# Shaping a nanobody against a MoaD/ThiS family protein

The target is a MoaD/ThiS family protein from a Saprospiraceae bacterium. Its site consists mainly of strands and loops, mixing hydrophobic side chains with acidic and basic ones.

Target sequence: MIIKCFGIAKDITESKDIVIKDQHPESVAELRSFLRDSYPSFNKIPEYMVAVNMEYAPDDQLISENDVIAIIPPVSGG

Starting nanobody: QVQLAESGGGLVQPGGSLRLSCSASGGTESFWAMGWYRQAPGKQRELVASIFLILGDITNYADSVKGRFTISRDNVEKRVYLEMNNLKPEDTAVYYCNAKAYRRQYWGQGTQVTVSS

Predicted complex (target, then binder):
């Protein structure tokens, strides 16, 4: 599973992509937990959106290995 | 305020080609994606193609248009294009431009594409 990181999310992970090769999160909610556990600085971001296949995704949405996942932080101050 | 302007629709014979264009104007919001949706009479609106605007190589296509349609963008202008080749009668629909910001999305007024012999 490959997760695309934009803005501050890219700065936290130090990469535009996060590659998950073993047990991957099976929902958006699990993905958020994975990110907080793997990158503690995500706990300091007030919010961000998760897009699945270029659509807004709720936390209970299931995700699979082949989905295109994007982490989209808010555009603060313009 | 944000406005999306579509152009390039029209009447074309089966097997023909059209190029749609959409430009965004107004507002100061950054869009992370733009794309095209379509709605045929009596059907629900469906995704046709979308593209990331922040890192410009990621695209998504409906299965029914893969290999025939190509989405692209102009990095200097907030503009996207849809090249439609080998058009079929089932491609007949109103095509809507869409732009996605952080919490909001915007729609154009739509442009009619009619594929008829």
């Amino acid at each position: 599973m490959i997760i695309k990181c934009f803005g501050i999310a890219k700065d936290i992970t130090e990469s535009k992509d996060i590659v998950i090769k073993d047990q991957h999160p099976e929902s958006v909610a699990e993905l958020r937990s994975f990110l907080r556990d793997s990158y503690p600085s995500f706990n300091k971001i007030p919010e961000y959106m998760v897009a699945v296949n270029m659509e807004y995704a709720p936390d209970d949405q299931l995700i699979s290995e082949n989905d295109v996942i994007a982490i989209i932080p808010p555009v603060s101050g313009g | 305020q944000v406005q999306l302007a579509e152009s390039g629709g029209g009447l074309v014979q089966p097997g023909g080609s059209l190029r749609l264009s959409c430009s965004a104007s107004g507002g100061t919001e950054s869009f992370w994606a733009m794309g095209w949706y379509r709605q045929a009479p009596g059907k629900q609106r469906e995704l046709v193609a979308s593209i990331f605007l922040i890192l410009g190589d990621i695209t998504n296509y409906a299965d029914s248009v893969k290999g025939r349609f190509t989405i692209s963008r102009d990095n200097v202008e907030k503009r996207v294009y849809l090249e439609m080749n080998n058009l079929k009668p089932e491609d007949t629909a109103v095509y809507y431009c869409n732009a996605k910001a952080y919490r909001r999305q915007y729609w154009g007024q739509g442009t009619q594409v009619t594929v008829s012999s």

All structures and binding effects described here are computed, not measured. Numbering runs sequentially along each chain, without an antibody scheme. Changes are made on the running best, and residues belong to the binder unless marked as the target's.

## Y102V

Q: What does Y102V do in CDR3?

A: Y102V is predicted to diminish binding. It trades an aromatic ring for a small branched group, but neither mutant nor start is reliably placed, so contacts cannot explain the result. The start remains the running best.

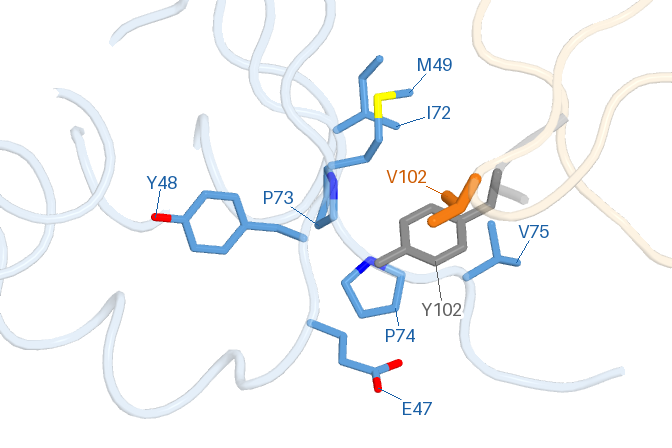
Y102V near target M49, I72 and P74, with the old side chain gray, the new one orange and target residues blue. These views use one predicted model apiece and draw its polar contacts as dashes; a bond that most other predictions lack is treated as absent in the text.

## E29D/I54R/Y102F

Q: How does E29D/I54R/Y102F, one change per CDR, fare?

A: It comes out ahead in the prediction and becomes the running best. A defined pose emerges, with F102 against target E47, M49, I72, P73 and P74, a mostly nonpolar patch suited to a phenyl ring. D29 only grazes target G78, and R54 target F6. No change can be credited alone.

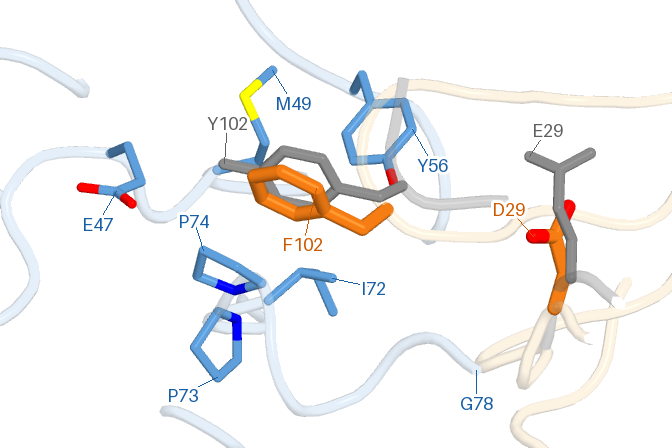
Y102F and E29D with target M49, I72, P74 and G78.

## L55D/A101R

Q: What follows from adding charges to CDR2 and CDR3 with L55D/A101R?

A: L55D/A101R is predicted to boost binding and is kept. Position 55 trades packing on target F6 for salt bridges to target K4 and K16, which may outweigh repulsion from target D17. Position 101 retains its backbone hydrogen bond to target Y56. R54 now packs against target F6 and bonds to the backbone of target C5, while I58 and N60 lose packing.

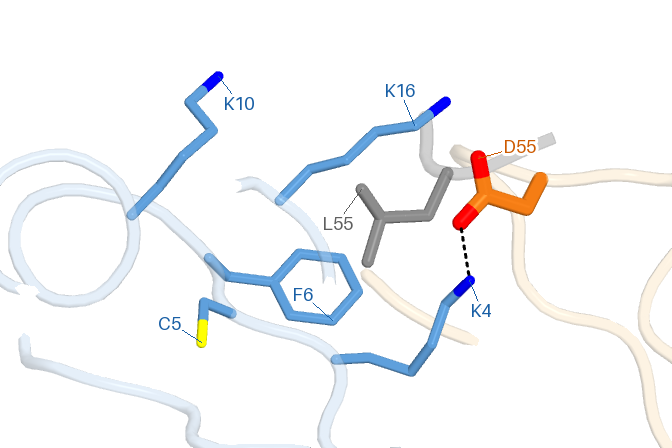
L55D with target K4, F6 and K16.

## F52S/F102Y

Q: How does F52S/F102Y, replacing two phenylalanines, compare?

A: This mutant is expected to be a far weaker binder and is dropped. It has no reliable pose. F52 in CDR2 had covered target K4, F6, M54, V68 and A70, and small, polar serine probably leaves that surface bare, though its effect is not isolated.

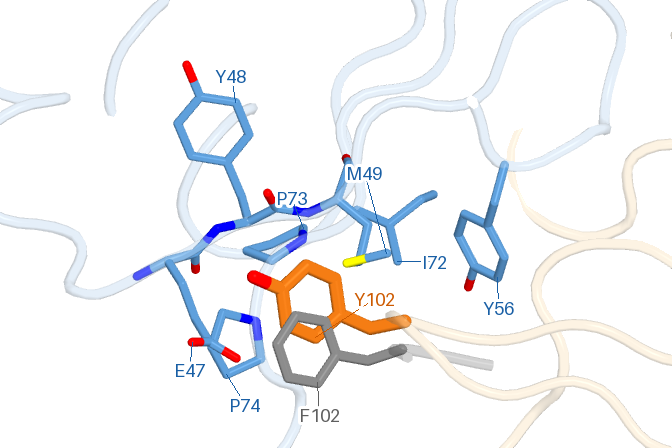
F102Y overlaid on the earlier pose, near target E47, M49 and I72.

## R101A/F102Y

Q: What about R101A/F102Y in CDR3?

A: The pair is predicted to be tolerated, about level with the running best, which stays. Y102 keeps most of the ring's packing and hydrogen-bonds to target E47. A101 still bonds to target Y56 through its backbone, which needs no particular side chain.

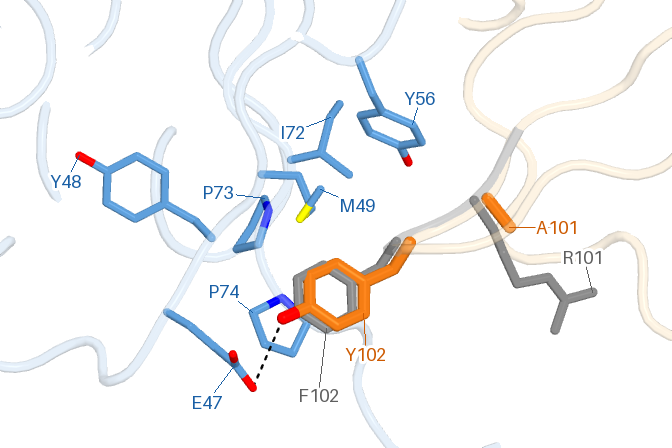
F102Y and R101A with target E47, M49 and Y56.

## R54I/D55G/F102Y

Q: What happens when R54I/D55G/F102Y removes two CDR2 charges?

A: The mutant comes out far behind in the prediction and is discarded. It cannot be placed with confidence. R54 had formed a salt bridge with target D17, and D55 with target K4 and K16. Since Y102 was tolerated alongside A101, the CDR2 changes are the likelier cause.

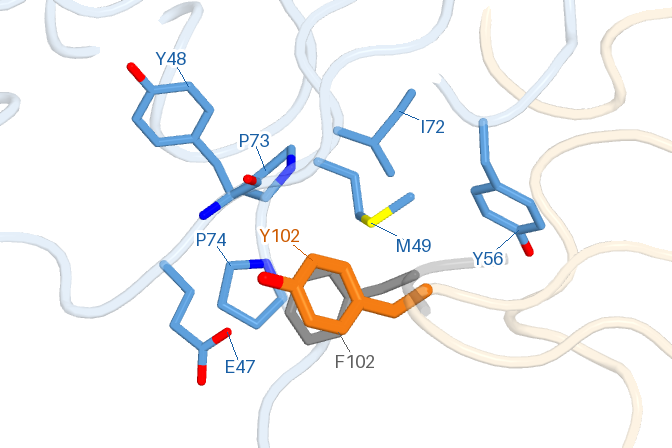
F102Y with target E47, M49 and P73.

## S50I

Q: What does S50I do in CDR2?

A: S50I is predicted to be highly damaging, so serine stays. Both residues touch target M54, but D55 loses its salt bridge to target K16, and K100 its hydrogen bond to the target M54 backbone. The bulkier, branched isoleucine may push the surfaces out of register.

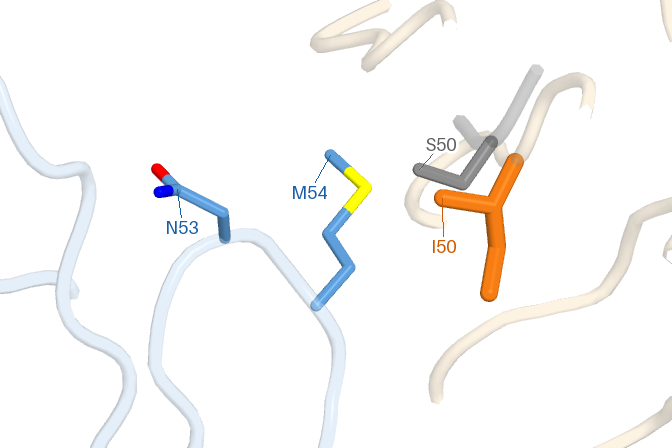
S50I beside target N53 and M54.

## S30G/R103K

Q: How does S30G/R103K, in CDR1 and CDR3, fare?

A: S30G/R103K is predicted to be advantageous and is carried forward. K103 preserves arginine's packing on target E47 and M49 and the salt bridge to that glutamate, while adding a backbone hydrogen bond to target Y56. Position 30 largely releases target V75. The new bond may help, but the changes are not separated.

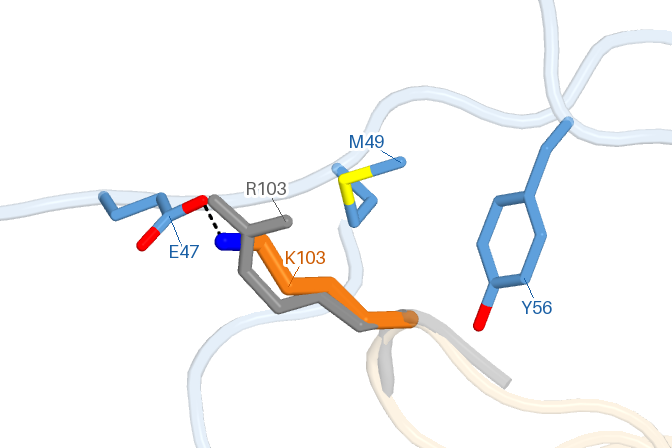
R103K with target E47, M49 and Y56.

## D29S/F102L

Q: What is the effect of D29S/F102L?

A: It is predicted to diminish binding sharply and is dropped. No dependable pose remains. D29 had no lasting contact, whereas F102 lay across target M49, I72, P73 and P74, suggesting that leucine replaces the flat ring poorly.

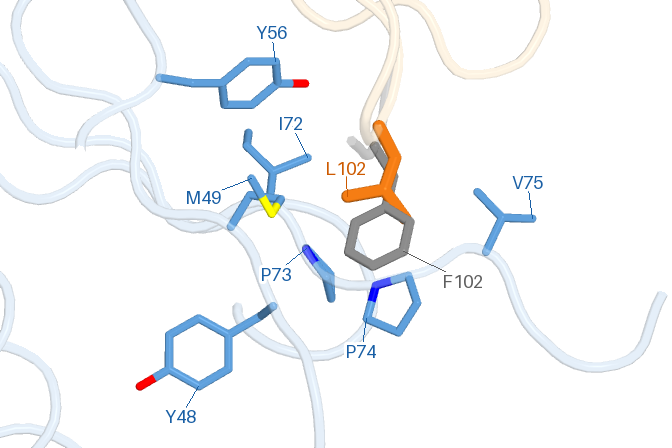
F102L with target M49, I72, P73 and P74.

## F52L

Q: What does the same swap do in CDR2, as F52L?

A: The F52L mutant is expected to be a stronger binder and becomes the running best. Leucine keeps contact with target K4, F6 and M54 but gives up target V68 and A70, which I58 and W32 respectively pick up. A smaller hydrophobic residue may let these neighbours settle closer.

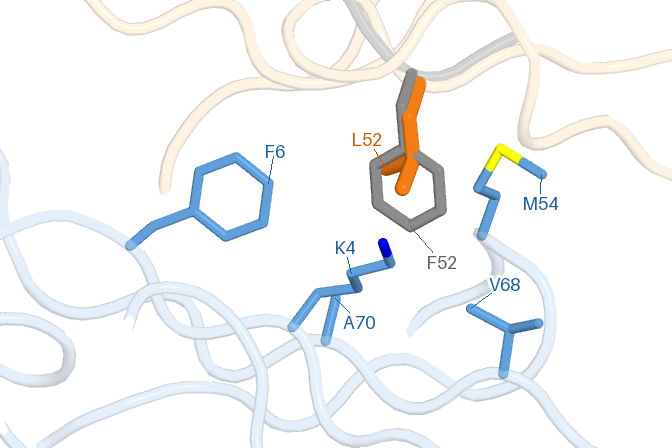
F52L with target K4, F6, M54, V68 and A70.

## S50I/I58V/Q105E

Q: How does S50I/I58V/Q105E compare?

A: It comes out far behind in the prediction and is not kept. Its placement is uncertain. S50 had touched target M54, and I58 target K4 and V68, while Q105 had no stable partner. S50I is a likely contributor, given its result alone.

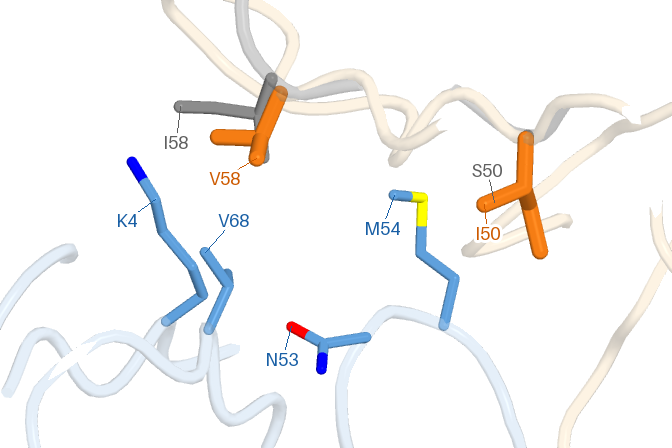
I58V and S50I overlaid on the earlier pose, near target K4, M54 and V68.

## S50I/Q105E

Q: What about S50I/Q105E, leaving I58 in place?

A: This mutant is also expected to be a much weaker binder and is dropped. I50 still meets target M54, and E105 finds no steady partner. K100 again loses its bond to the target M54 backbone, along with its salt bridge to target E55, consistent with crowding at position 50.

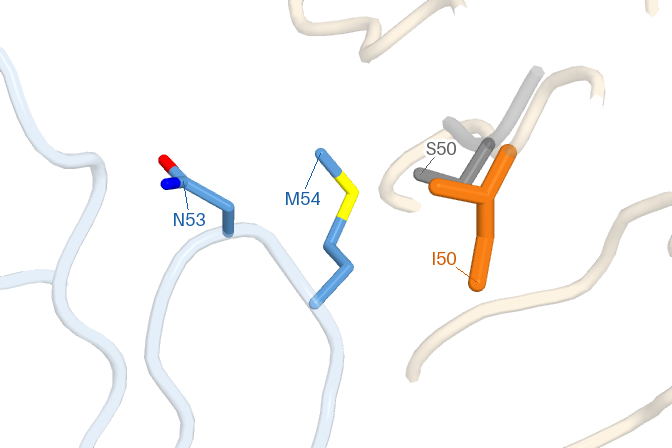
S50I near target N53 and M54.

## I58V/Q105E

Q: And I58V/Q105E, leaving S50 in place?

A: The pair is predicted to diminish binding, though less severely, and is set aside. The shorter V58 keeps target V68 but loses target K4, while E105 only brushes target Y56. Y37's packing and K100's salt bridge with target E55 also disappear. Either change could be responsible.

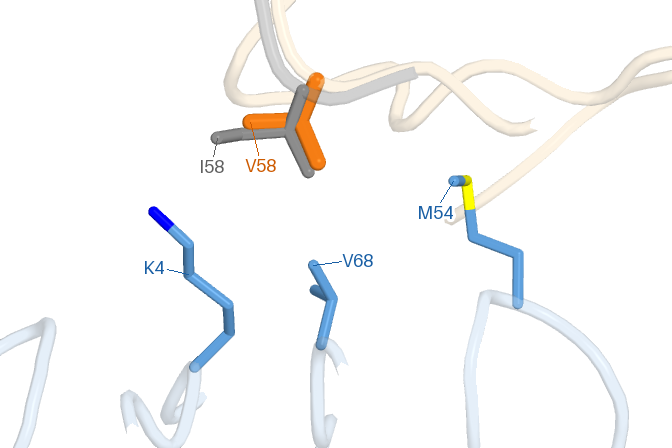
I58V with target K4, M54 and V68.

## R54D/F102Y/K103R

Q: How does R54D/F102Y/K103R, which includes a charge reversal, fare?

A: It is predicted to be very damaging and is discarded. D54 gains a salt bridge to target K4 but lacks arginine's bridge to target D17 and bonds to the backbones of target C5 and K16. Y102 and R103 keep most contacts, so position 54 is the likeliest cause.

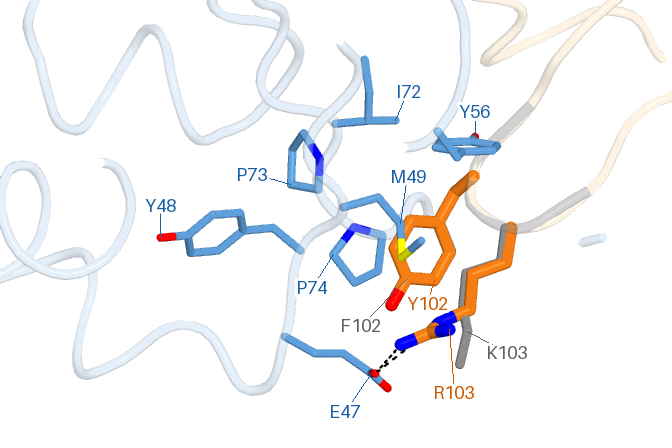
F102Y and K103R with target E47, M49 and Y56.

## D55K/K100W

Q: What does D55K/K100W do?

A: It is predicted to diminish binding greatly and is dropped. No clear pose is found. K55 would face target K4 with a like charge, and tryptophan cannot replace K100's salt bridge to target E55. Both plausibly contribute.

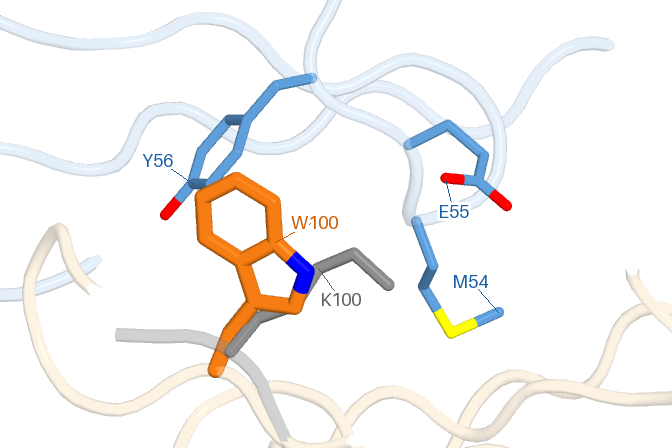
K100W overlaid on the earlier pose, near target M54, E55 and Y56.

## D55L/K103P

Q: What follows from D55L/K103P?

A: The mutant comes out far behind in the prediction and is not kept. L55 rests against target K4, F6 and K16, while P103 merely skims target M49 and Y56. Salt bridges to target K4 and E47 vanish, and new backbone bonds from F102 and R104 to target Y56 apparently cannot compensate.

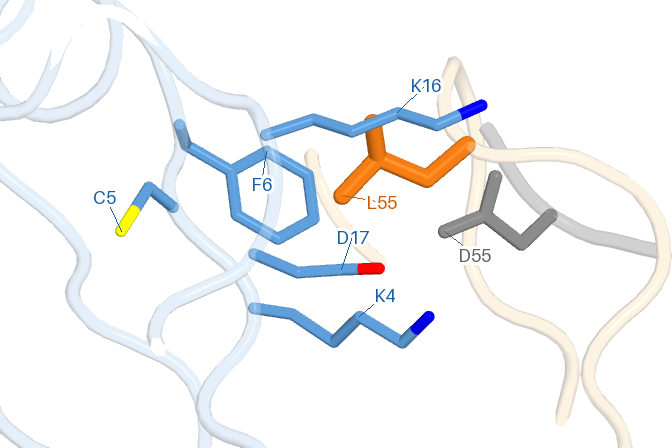
D55L with target K4, F6 and K16.

## G30F/I58L/K100R

Q: How does G30F/I58L/K100R compare?

A: It is expected to be a far weaker binder and is dropped. It adds bulk near target V75, alters branching beside target V68 and enlarges the cation at target E55. Without a trustworthy pose, the cause is unresolved.

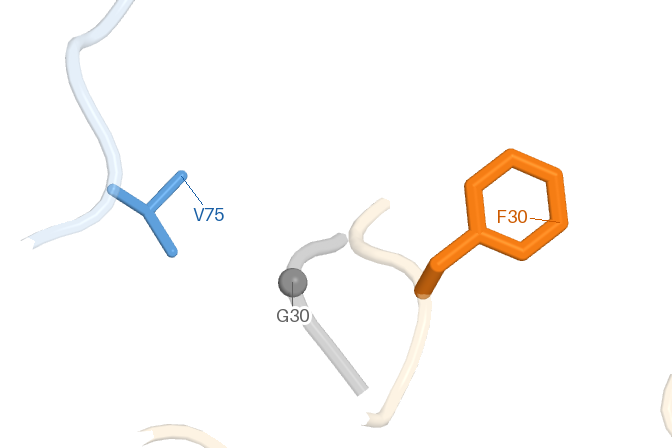
G30F overlaid on the earlier pose, near target V75.

## The resulting design

The overall best carries E29D/S30G/F52L/I54R/L55D/A101R/Y102F/R103K. It comes out far ahead of the start in the prediction, with a confidently modelled interface.

Final sequence: QVQLAESGGGLVQPGGSLRLSCSASGGTDGFWAMGWYRQAPGKQRELVASILLRDGDITNYADSVKGRFTISRDNVEKRVYLEMNNLKPEDTAVYYCNAKRFKRQYWGQGTQVTVSS

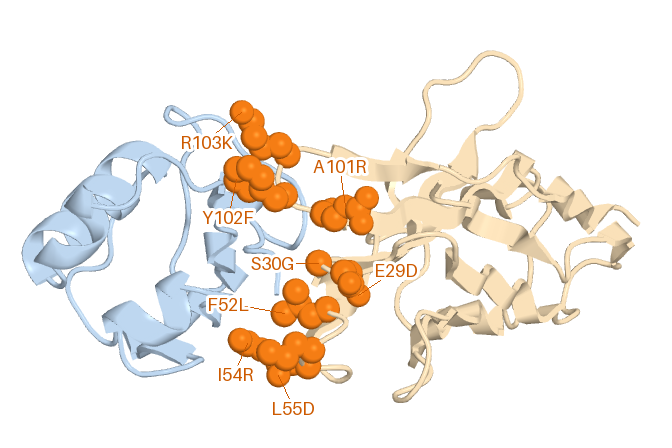
The final complex, with the target pale blue, the binder pale orange and side chains differing from the start as orange spheres.

## What this target wants

The predictions favor well-fitted hydrophobic contacts. W32, never varied, spans target F6, A51, M54, Y56, A70 and I72. Leucine suits position 52, with isoleucine at 58, and an aromatic ring at 102 covers target M49, I72, P73 and P74.

Around these, they favor complementary charges: R54 for target D17, D55 for target K4, K100 for target E55 and K103 for target E47. The backbones of positions 101 and 103 bond to target Y56.

They argue most directly against isoleucine at 50, where small serine fits. Evidence from combined changes also discourages serine at 52, leucine at 102, proline at 103, and removing or reversing the paired charges.